# Nanobody design against a putative NAD(P)H nitroreductase

The target is a putative NAD(P)H nitroreductase from Alphaproteobacteria.

Target sequence: MSNDRASELLNRQSIPPRLVGDPGPTDDDIKYMLDAAVRAPDHGAIRPWRFHVIQKQALNRLGQIFAEALHRRDKEVSNEALEKERRRPLRAPLIITVCAKIDLERVDKIPIVEQVVSAGTACQNILLAAHERGYGAMMLTGANAHDPYVKRAFGLNDSDEIVSFIYIGTPSSSYIEKERPNAQDFTKYW

Starting nanobody, numbered sequentially: QVQLQESGGGLVQAGGSLRLSCTTSGFTSDDYLTSWFRQAPGEEREFVGAIYGSTGGTDYADSVKGRFTISRDNAKNTFYLQMNSLKTEDTAVYYCAAARVRIDNDGGPSDYDYWGQGTQVTVSS

Predicted structure:
Amino acid sequence: MSNDRASELLNRQSIPPRLVGDPGPTDDDIKYMLDAAVRAPDHGAIRPWRFHVIQKQALNRLGQIFAEALHRRDKEVSNEALEKERRRPLRAPLIITVCAKIDLERVDKIPIVEQVVSAGTACQNILLAAHERGYGAMMLTGANAHDPYVKRAFGLNDSDEIVSFIYIGTPSSSYIEKERPNAQDFTKYW
Amino acid sequence: QVQLQESGGGLVQAGGSLRLSCTTSGFTSDDYLTSWFRQAPGEEREFVGAIYGSTGGTDYADSVKGRFTISRDNAKNTFYLQMNSLKTEDTAVYYCAAARVRIDNDGGPSDYDYWGQGTQVTVSS
């Protein structure tokens, strides 16, 4: 039992949306992921994280938002590219969007980077919780994470960040275990 | 001032077709979702379908998919609900509505800022 917990940390890998599918996580498992997310370190206890659980019809709404955003960025975009954006969120049965609501009045004590890092650690906790419950997951961003129209659709302003769209589902049995980097290549001892 | 007005309602036999129009004024469609709702006597307003302002992407309630089509004509500031294969349960007052596009637009009426007056559709057996 205890060695299984250590193994989960070392065995977790990102599983891309093309390799996940139904069934999506249960309501209990989603709650577990979100309970894990709010255990993220949070300098000053400012709770910068905002979570959006997107499934079923809401996945289609997210696809429409992505297509609207693409068209605003490129008025000459093809209908084929718009349709590709509409289908993008449908690649998994669940997306948890993790945002950082930046508190600009606290930046002298709690720099923006630390507020974003707190949301990033919440993302990692979601990934670990999903893996523990047998799901595959991957953090994705792209142009949509930085798009002002997409941010407004999430109730965010320009100073806020979409840290990730986390795609989550039941992993395919055909995914390939990834080779891991050697931590020593990135480590200095003093 | 934002205004929406429906037209085209009436009496139709089951299996028939009807086209509703919603004319709009006082807003541009860039950030807006425009939608059709309906309300049968004694019931809550229910989502029928929506069309996105910039791309013309559409979304429909399961009960009307394949039978109803939303389209628009930006030159006339008008969007349409084409209703085919009508059933008696489609009998309702039909409303058009508009809201800013948000991820939490759940299709419920409380998410919509602007409403038309409604037009009656009656489907007889």
């Amino acid at each position: 039992m205890s060695n299984d917990r250590a193994s989960e940390l070392l065995n977790r890998q990102s599983i891309p949306p093309r390799l996940v599918g139904d069934p999506g996580p249960t309501d209990d498992d989603i709650k577990y992921m979100l309970d894990a997310a709010v255990r993220a370190p949070d300098h000053g206890a400012i709770r910068p994280w905002r979570f959006h659980v997107i499934q079923k019809q809401a996945l289609n709404r997210l696809g429409q938002i992505f297509a609207e955003a693409l068209h605003r960025r490129d008025k000459e975009v093809s209908n084929e590219a718009l349709e590709k954006e509409r289908r993008r969120p449908l690649r998994a049965p669940l997306i948890i969007t993790v945002c950082a609501k930046i508190d600009l009045e606290r930046v002298d004590k709690i720099p923006i980077v630390e507020q974003v890092v707190s949301a990033g650690t919440a993302c990692q906790n979601i990934l670990l919780a999903a893996h523990e419950r047998g799901y595959g997951a991957m953090m994705l961003t792209g142009a949509n994470a930085h798009d002002p129209y997409v941010k407004r659709a999430f109730g965010l302003n320009d100073s806020d960040e979409i840290v990730s769209f986390i795609y989550i589902g039941t992993p395919s049995s055909s995914y390939i275990e990834k080779e891991r980097p050697n931590a020593q290549d990135f480590t200095k001892y003093w | 001032q934002v205004q929406l007005q429906e037209s085209g309602g009436g009496l139709v036999q089951a299996g028939g077709s009807l086209r509703l129009s919603c004319t709009t004024s006082g807003f541009t469609s860039d950030d807006y979702l425009t939608s059709w709702f309906r309300q049968a006597p004694g019931e809550e307003r229910e989502f029928v379908g929506a069309i996105y302002g910039s791309t013309g992407g559409t979304d429909y309630a399961d009960s009307v998919k394949g039978r109803f089509t939303i389209s628009r004509d930006n030159a006339k500031n008008t969007f349409y609900l084409q209703m085919n294969s009508l059933k008696t349960e489609d009998t309702a007052v039909y409303y058009c509505a508009a809201a800013r596009v948000r991820i939490d637009n759940d299709g419920g009426p409380s998410d919509y800022d602007y409403w038309g007056q409604g037009t009656q559709v009656t489907v007889s057996s």

Every structure and effect described here is a computed prediction rather than a measurement.

## CDR2 and CDR3 against the target's helices

Step 1. What does the swap G57->S do in the binder's CDR2?

Prediction: Binding is expected to weaken sharply. G57 lightly brushes target Q64 and R86, and with serine the binder cannot be placed reliably. Glycine may allow a backbone shape or close approach that a side chain disfavors.

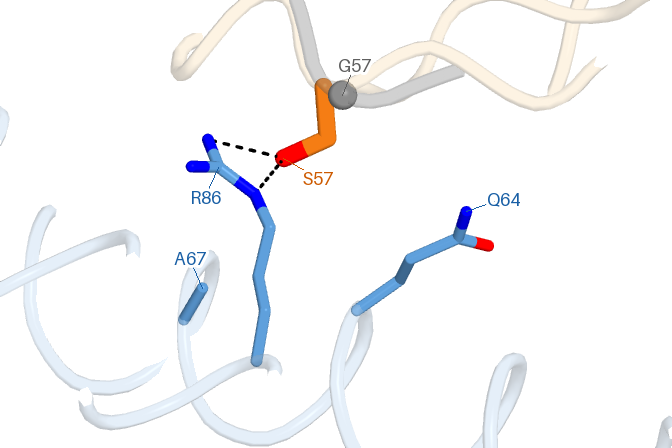
G57->S near target Q64, A67 and R86, with the old side chain gray, the new one orange and target residues blue. Each close-up shows one of several predicted models, with close polar atoms joined by dashes; only those that persist from model to model count as bonds in the text.

Step 2. What about G57->P together with I103->L in CDR3?

Prediction: The pair is expected to hurt badly. Binder I103 nestles among target I54, R61, L62, I65 and F154, a largely hydrophobic patch. The variant has no dependable pose. Proline restricts the backbone and leucine branches differently from isoleucine, so either could be responsible.

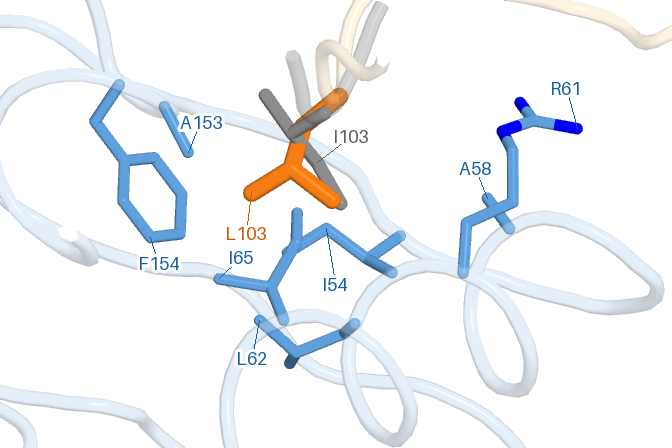
I103->L among target I54, R61, L62, I65 and F154.

Step 3. How do T34->K in CDR1 and N105->L in CDR3 fare?

Prediction: Predicted affinity increases greatly, and both swaps enter the best design so far. Binder position 34 makes no lasting target contact either way, while 105 keeps its backbone hydrogen bond to target R61. Elsewhere, binder D31 trades a salt bridge with target R72 for packing against Y149, and binder S54 shifts a hydrogen bond from target E68 to H71. The swapped residues' own contacts do not explain the gain.

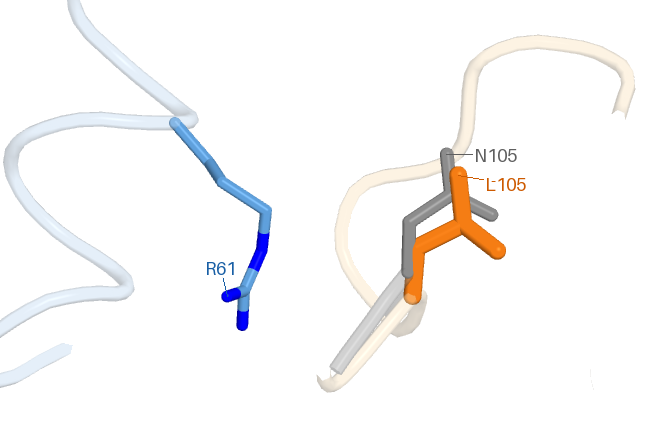
N105->L beside target R61.

Step 4. What follows from S54->R in CDR2, with I103->M and L105->Y in CDR3?

Prediction: The combination is predicted to weaken binding greatly. Binder R54 rests against target H71 and R72, but loses serine's hydrogen bond to H71 and brings positive charge near target R72 and K75. Binder M103 still occupies the hydrophobic patch but loses its backbone bond to target R61, whereas Y105 keeps its own. Repulsion is a plausible cause, though no swap is isolated.

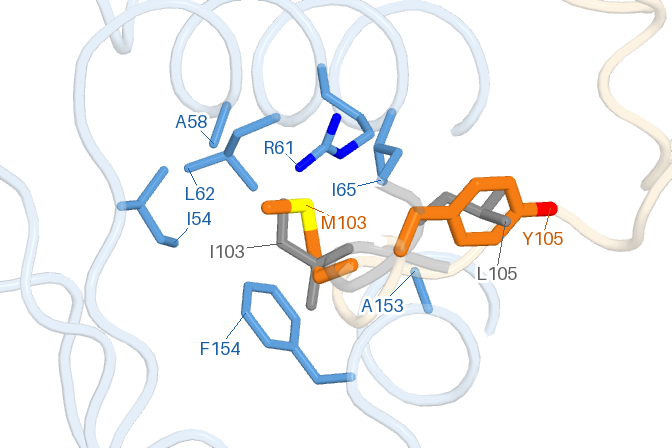
I103->M and L105->Y with target I54, R61, L62, I65 and F154.

Step 5. What happens with D30->S, Y52->K and R102->W, one in each CDR?

Prediction: Predicted affinity decreases steeply. Beforehand, binder D30 forms a salt bridge with target R72, binder Y52 lies against target Q64 and E68, and binder R102 grazes target I65 and A153. Removing an acid and a packing ring may be costly, but the new complex is too uncertain to tell.

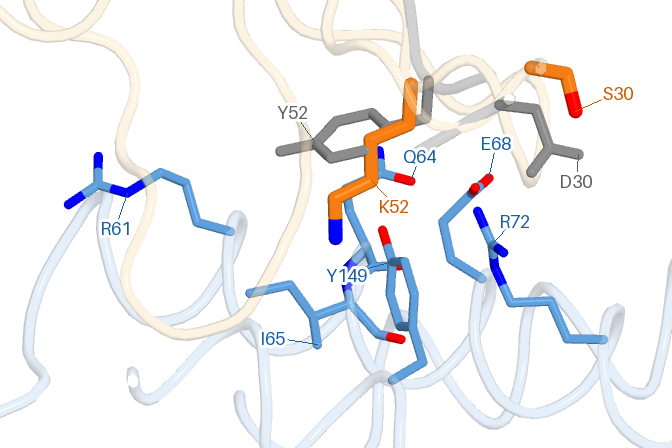
Y52->K and D30->S laid onto the earlier design's pose, near target Q64, E68, R72 and Y149.

## Around target R61, Q64 and I65

Step 6. Does G107->F in CDR3 change anything?

Prediction: This swap is expected to help, and it is carried forward. G107 has no stable target contact, while the new ring just reaches target R61. Binder D31 gains a salt bridge with target R152, and binder G53 and S54 gain backbone hydrogen bonds to target E68 and H71, respectively. The benefit may come partly from better seating of the other loops.

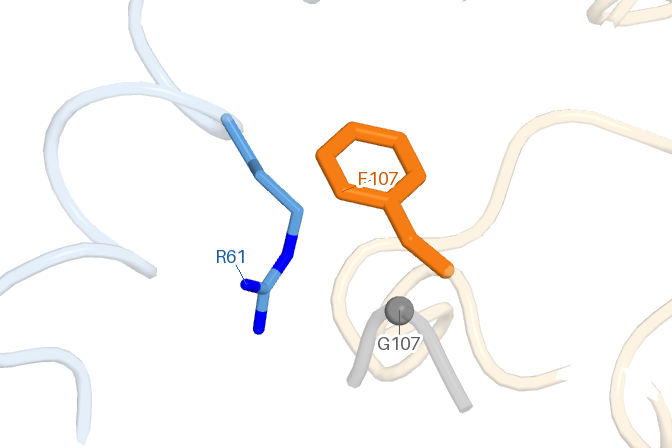
G107->F next to target R61.

Step 7. How does Y52->H in CDR2 compare?

Prediction: Histidine is predicted to weaken binding substantially. Both rings pack against target Q64 and E68, but the two backbone bonds gained in step 6 disappear, as does binder V101's contact with target Y149. The larger tyrosine may brace the surrounding loops.

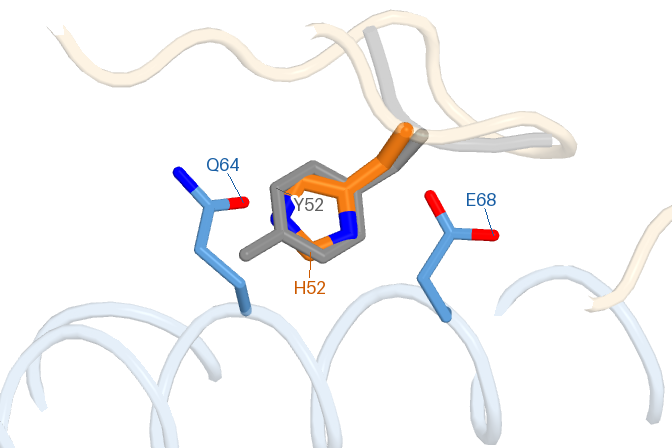
Y52->H against target Q64 and E68.

Step 8. What is the effect of V101->M and F107->K, both in CDR3?

Prediction: There is a large decrease in predicted affinity. Binder V101 sits against target I65 and Y149, whereas methionine meets I65 and R61. Binder K107 skims target Q57 instead of R61, and binder G53 loses its bond to target E68. A longer chain at 101 may fit poorly, or lysine may be unwelcome near an arginine.

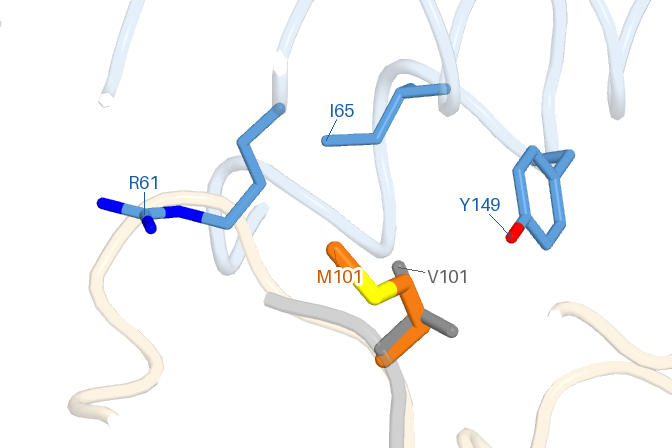
V101->M with target R61, I65 and Y149.

Step 9. What if K34->T reverts CDR1 while G57->S is tried again in CDR2?

Prediction: Together they are expected to hurt severely. Binder position 34 still has no persistent target contact. Binder S57 and T55 now hydrogen-bond to target Q64, but contacts from binder D31, G53 and T55 to target Y149, E68 and A67, respectively, are lost. New hydrogen bonds need not mean a better interface. Since G57->S is expected to hurt alone, this says little about K34.

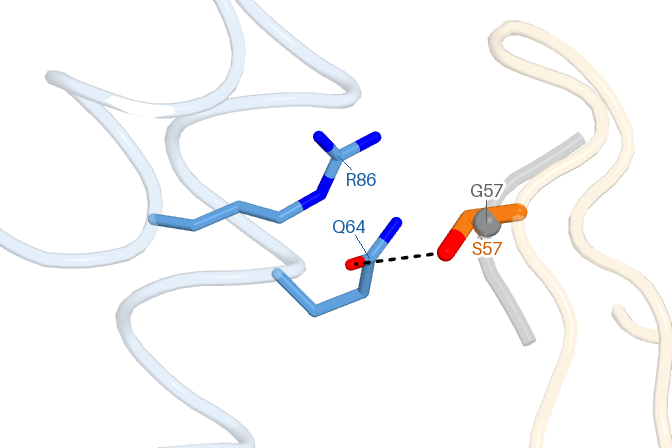
G57->S near target Q64 and R86.

## Around target E68, R72 and Y149

Step 10. Where do D30->G in CDR1 and D59->E in CDR2 lead?

Prediction: Predicted affinity decreases. Glycine gives up D30's salt bridge and backbone hydrogen bond to target R72, although binder D31 picks up a bridge to that arginine. Binder position 59 remains peripheral with either acid. Losing the charge at 30 is a likely contributor, but the swaps cannot be separated.

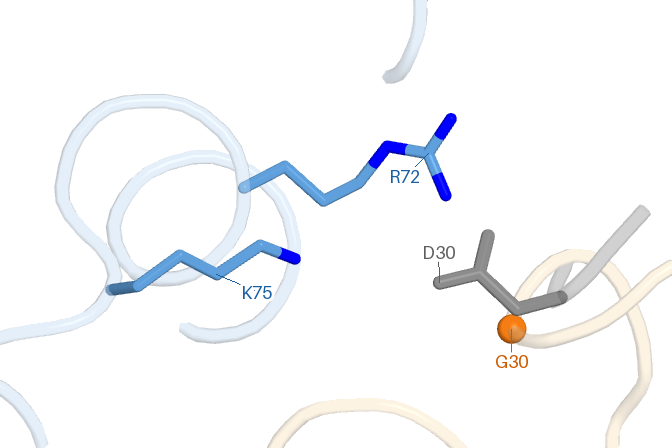
D30->G beside target R72 and K75.

Step 11. What comes of pairing Y52->H with T55->E in CDR2?

Prediction: Binding is predicted to weaken markedly. Binder H52 packs against target Q64 but no longer E68. Binder E55 keeps threonine's packing and forms a salt bridge with target R86, yet replaces a side-chain hydrogen bond to target E68 with a nearby like charge. Y52->H alone already gives a large predicted loss, leaving glutamate's share unclear.

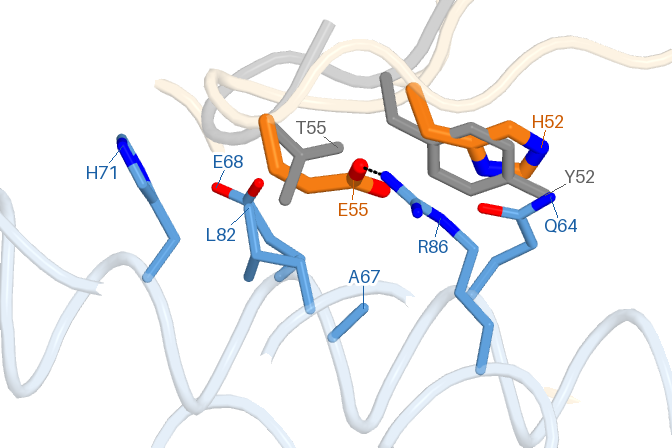
T55->E and Y52->H with target Q64, E68, H71 and R86.

Step 12. How does the design respond to V101->F and R102->P in CDR3?

Prediction: These swaps are expected to hurt greatly. Binder V101 fits against target I65 and Y149, with its neighbor R102 making only glancing contact. No trustworthy arrangement emerges for the variant. The ring may be too bulky, or proline may distort the loop just before binder I103.

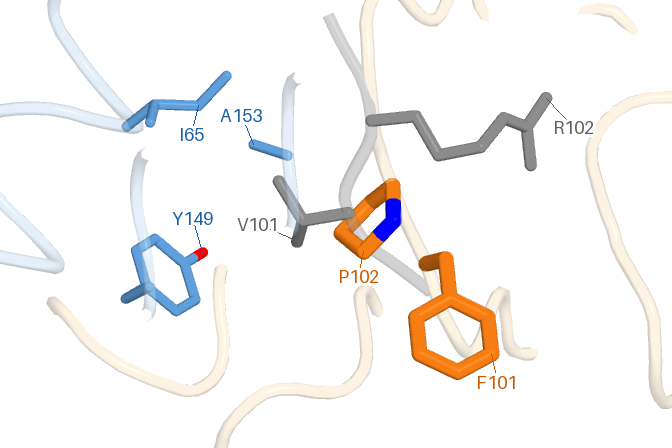
V101->F and R102->P laid onto the earlier design's pose, near target I65, Y149 and A153.

Step 13. What do G56->S and D59->N in CDR2 do alongside R102->Y in CDR3?

Prediction: Predicted affinity decreases sharply. The original residues touch the target only lightly: G56 at E68, D59 at Q64, and R102 at I65 and A153. The variant's placement is unreliable, so contacts offer no explanation, though altered loop shape is possible.

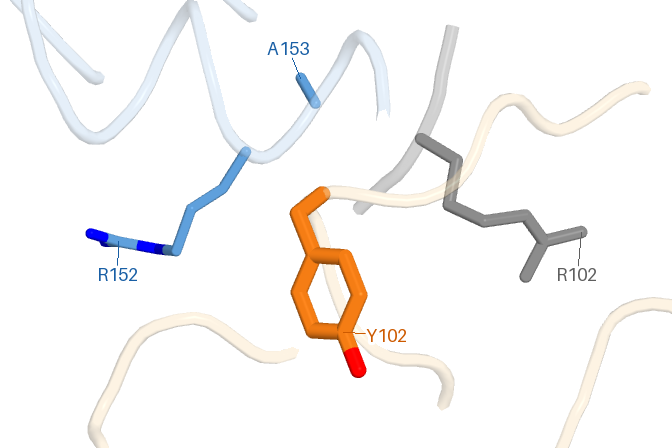
R102->Y laid onto the earlier design's pose, beside target R152 and A153.

Step 14. What about D31->E in CDR1, with D106->E and G108->R in CDR3?

Prediction: The trio is predicted to strengthen binding and joins the best design so far. Binder E31 retains aspartate's contacts with target Y149 and R152, adding packing and a salt bridge with target R72. Binder E106 loses D106's salt bridge to target R61, and binder position 108 has no consistent contact before or after. Glutamate's longer reach to both arginines plausibly helps, although D31->E is not tested alone.

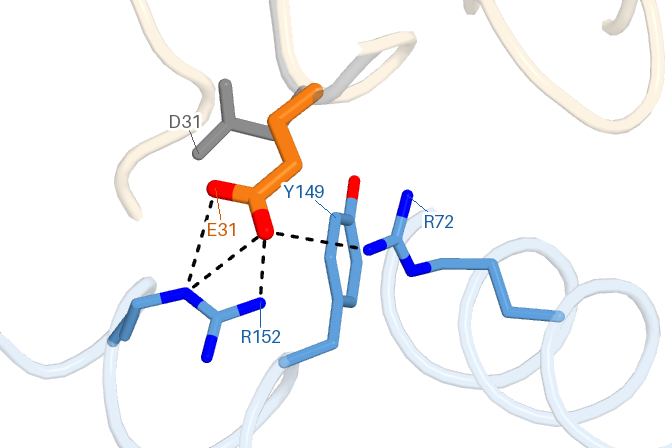
D31->E with target R72, Y149 and R152.

Step 15. What does T55->Y do in CDR2?

Prediction: Predicted affinity stays about level, so threonine remains. Both residues pack against target A67, E68, H71 and L82. Tyrosine exchanges side-chain hydrogen bonds to target E68 and R86 for packing and a hydrogen bond at Q64, while binder Y52 loses its packing against target E68. Gains and losses seem to cancel.

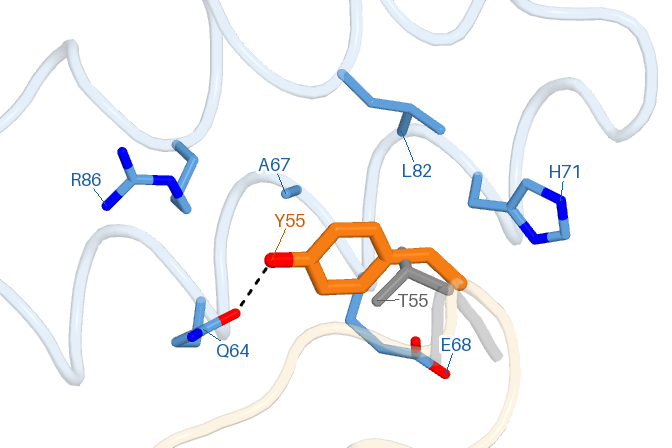
T55->Y among target Q64, A67, E68, H71, L82 and R86.

## The whole interface

The best design overall carries D31->E, T34->K, N105->L, D106->E, G107->F and G108->R. Its interface is modelled with confidence, and its predicted affinity is far above that of the starting nanobody.

Final sequence: QVQLQESGGGLVQAGGSLRLSCTTSGFTSDEYLKSWFRQAPGEEREFVGAIYGSTGGTDYADSVKGRFTISRDNAKNTFYLQMNSLKTEDTAVYYCAAARVRIDLEFRPSDYDYWGQGTQVTVSS

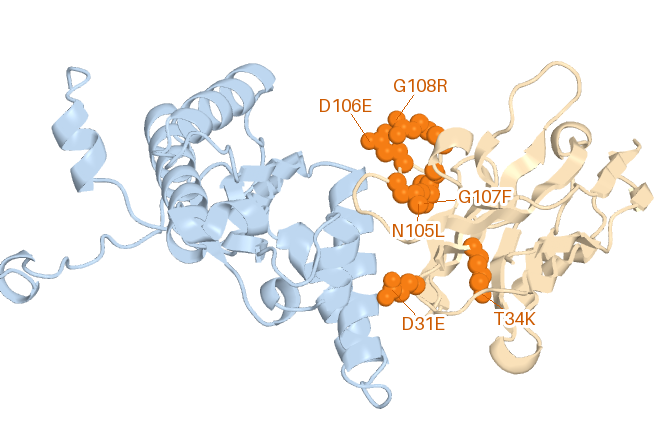
The final complex, with the target pale blue, the binder pale orange and side chains that differ from the start as orange spheres.

In CDR1, the predictions favor acids: binder D30 facing target R72, and binder E31 reaching both target R72 and R152.

In CDR2, they favor tyrosine at 52 and glycine at 57, with binder G53, S54 and T55 making backbone hydrogen bonds to target E68. Position 55 accepts threonine or tyrosine.

In CDR3, they favor hydrophobic side chains: V101 against target I65 and Y149, I103 in the patch around target L62 and F154, and F107 against target R61. Binder K34 and L105 are favored as a pair, for reasons the contacts leave open.

The predictions argue most directly against histidine at binder position 52 and serine at 57. More tentatively, because these swaps come in groups, they disfavor removing the acid at 30, arginine at 54, larger residues at 101, and replacing R102 or I103.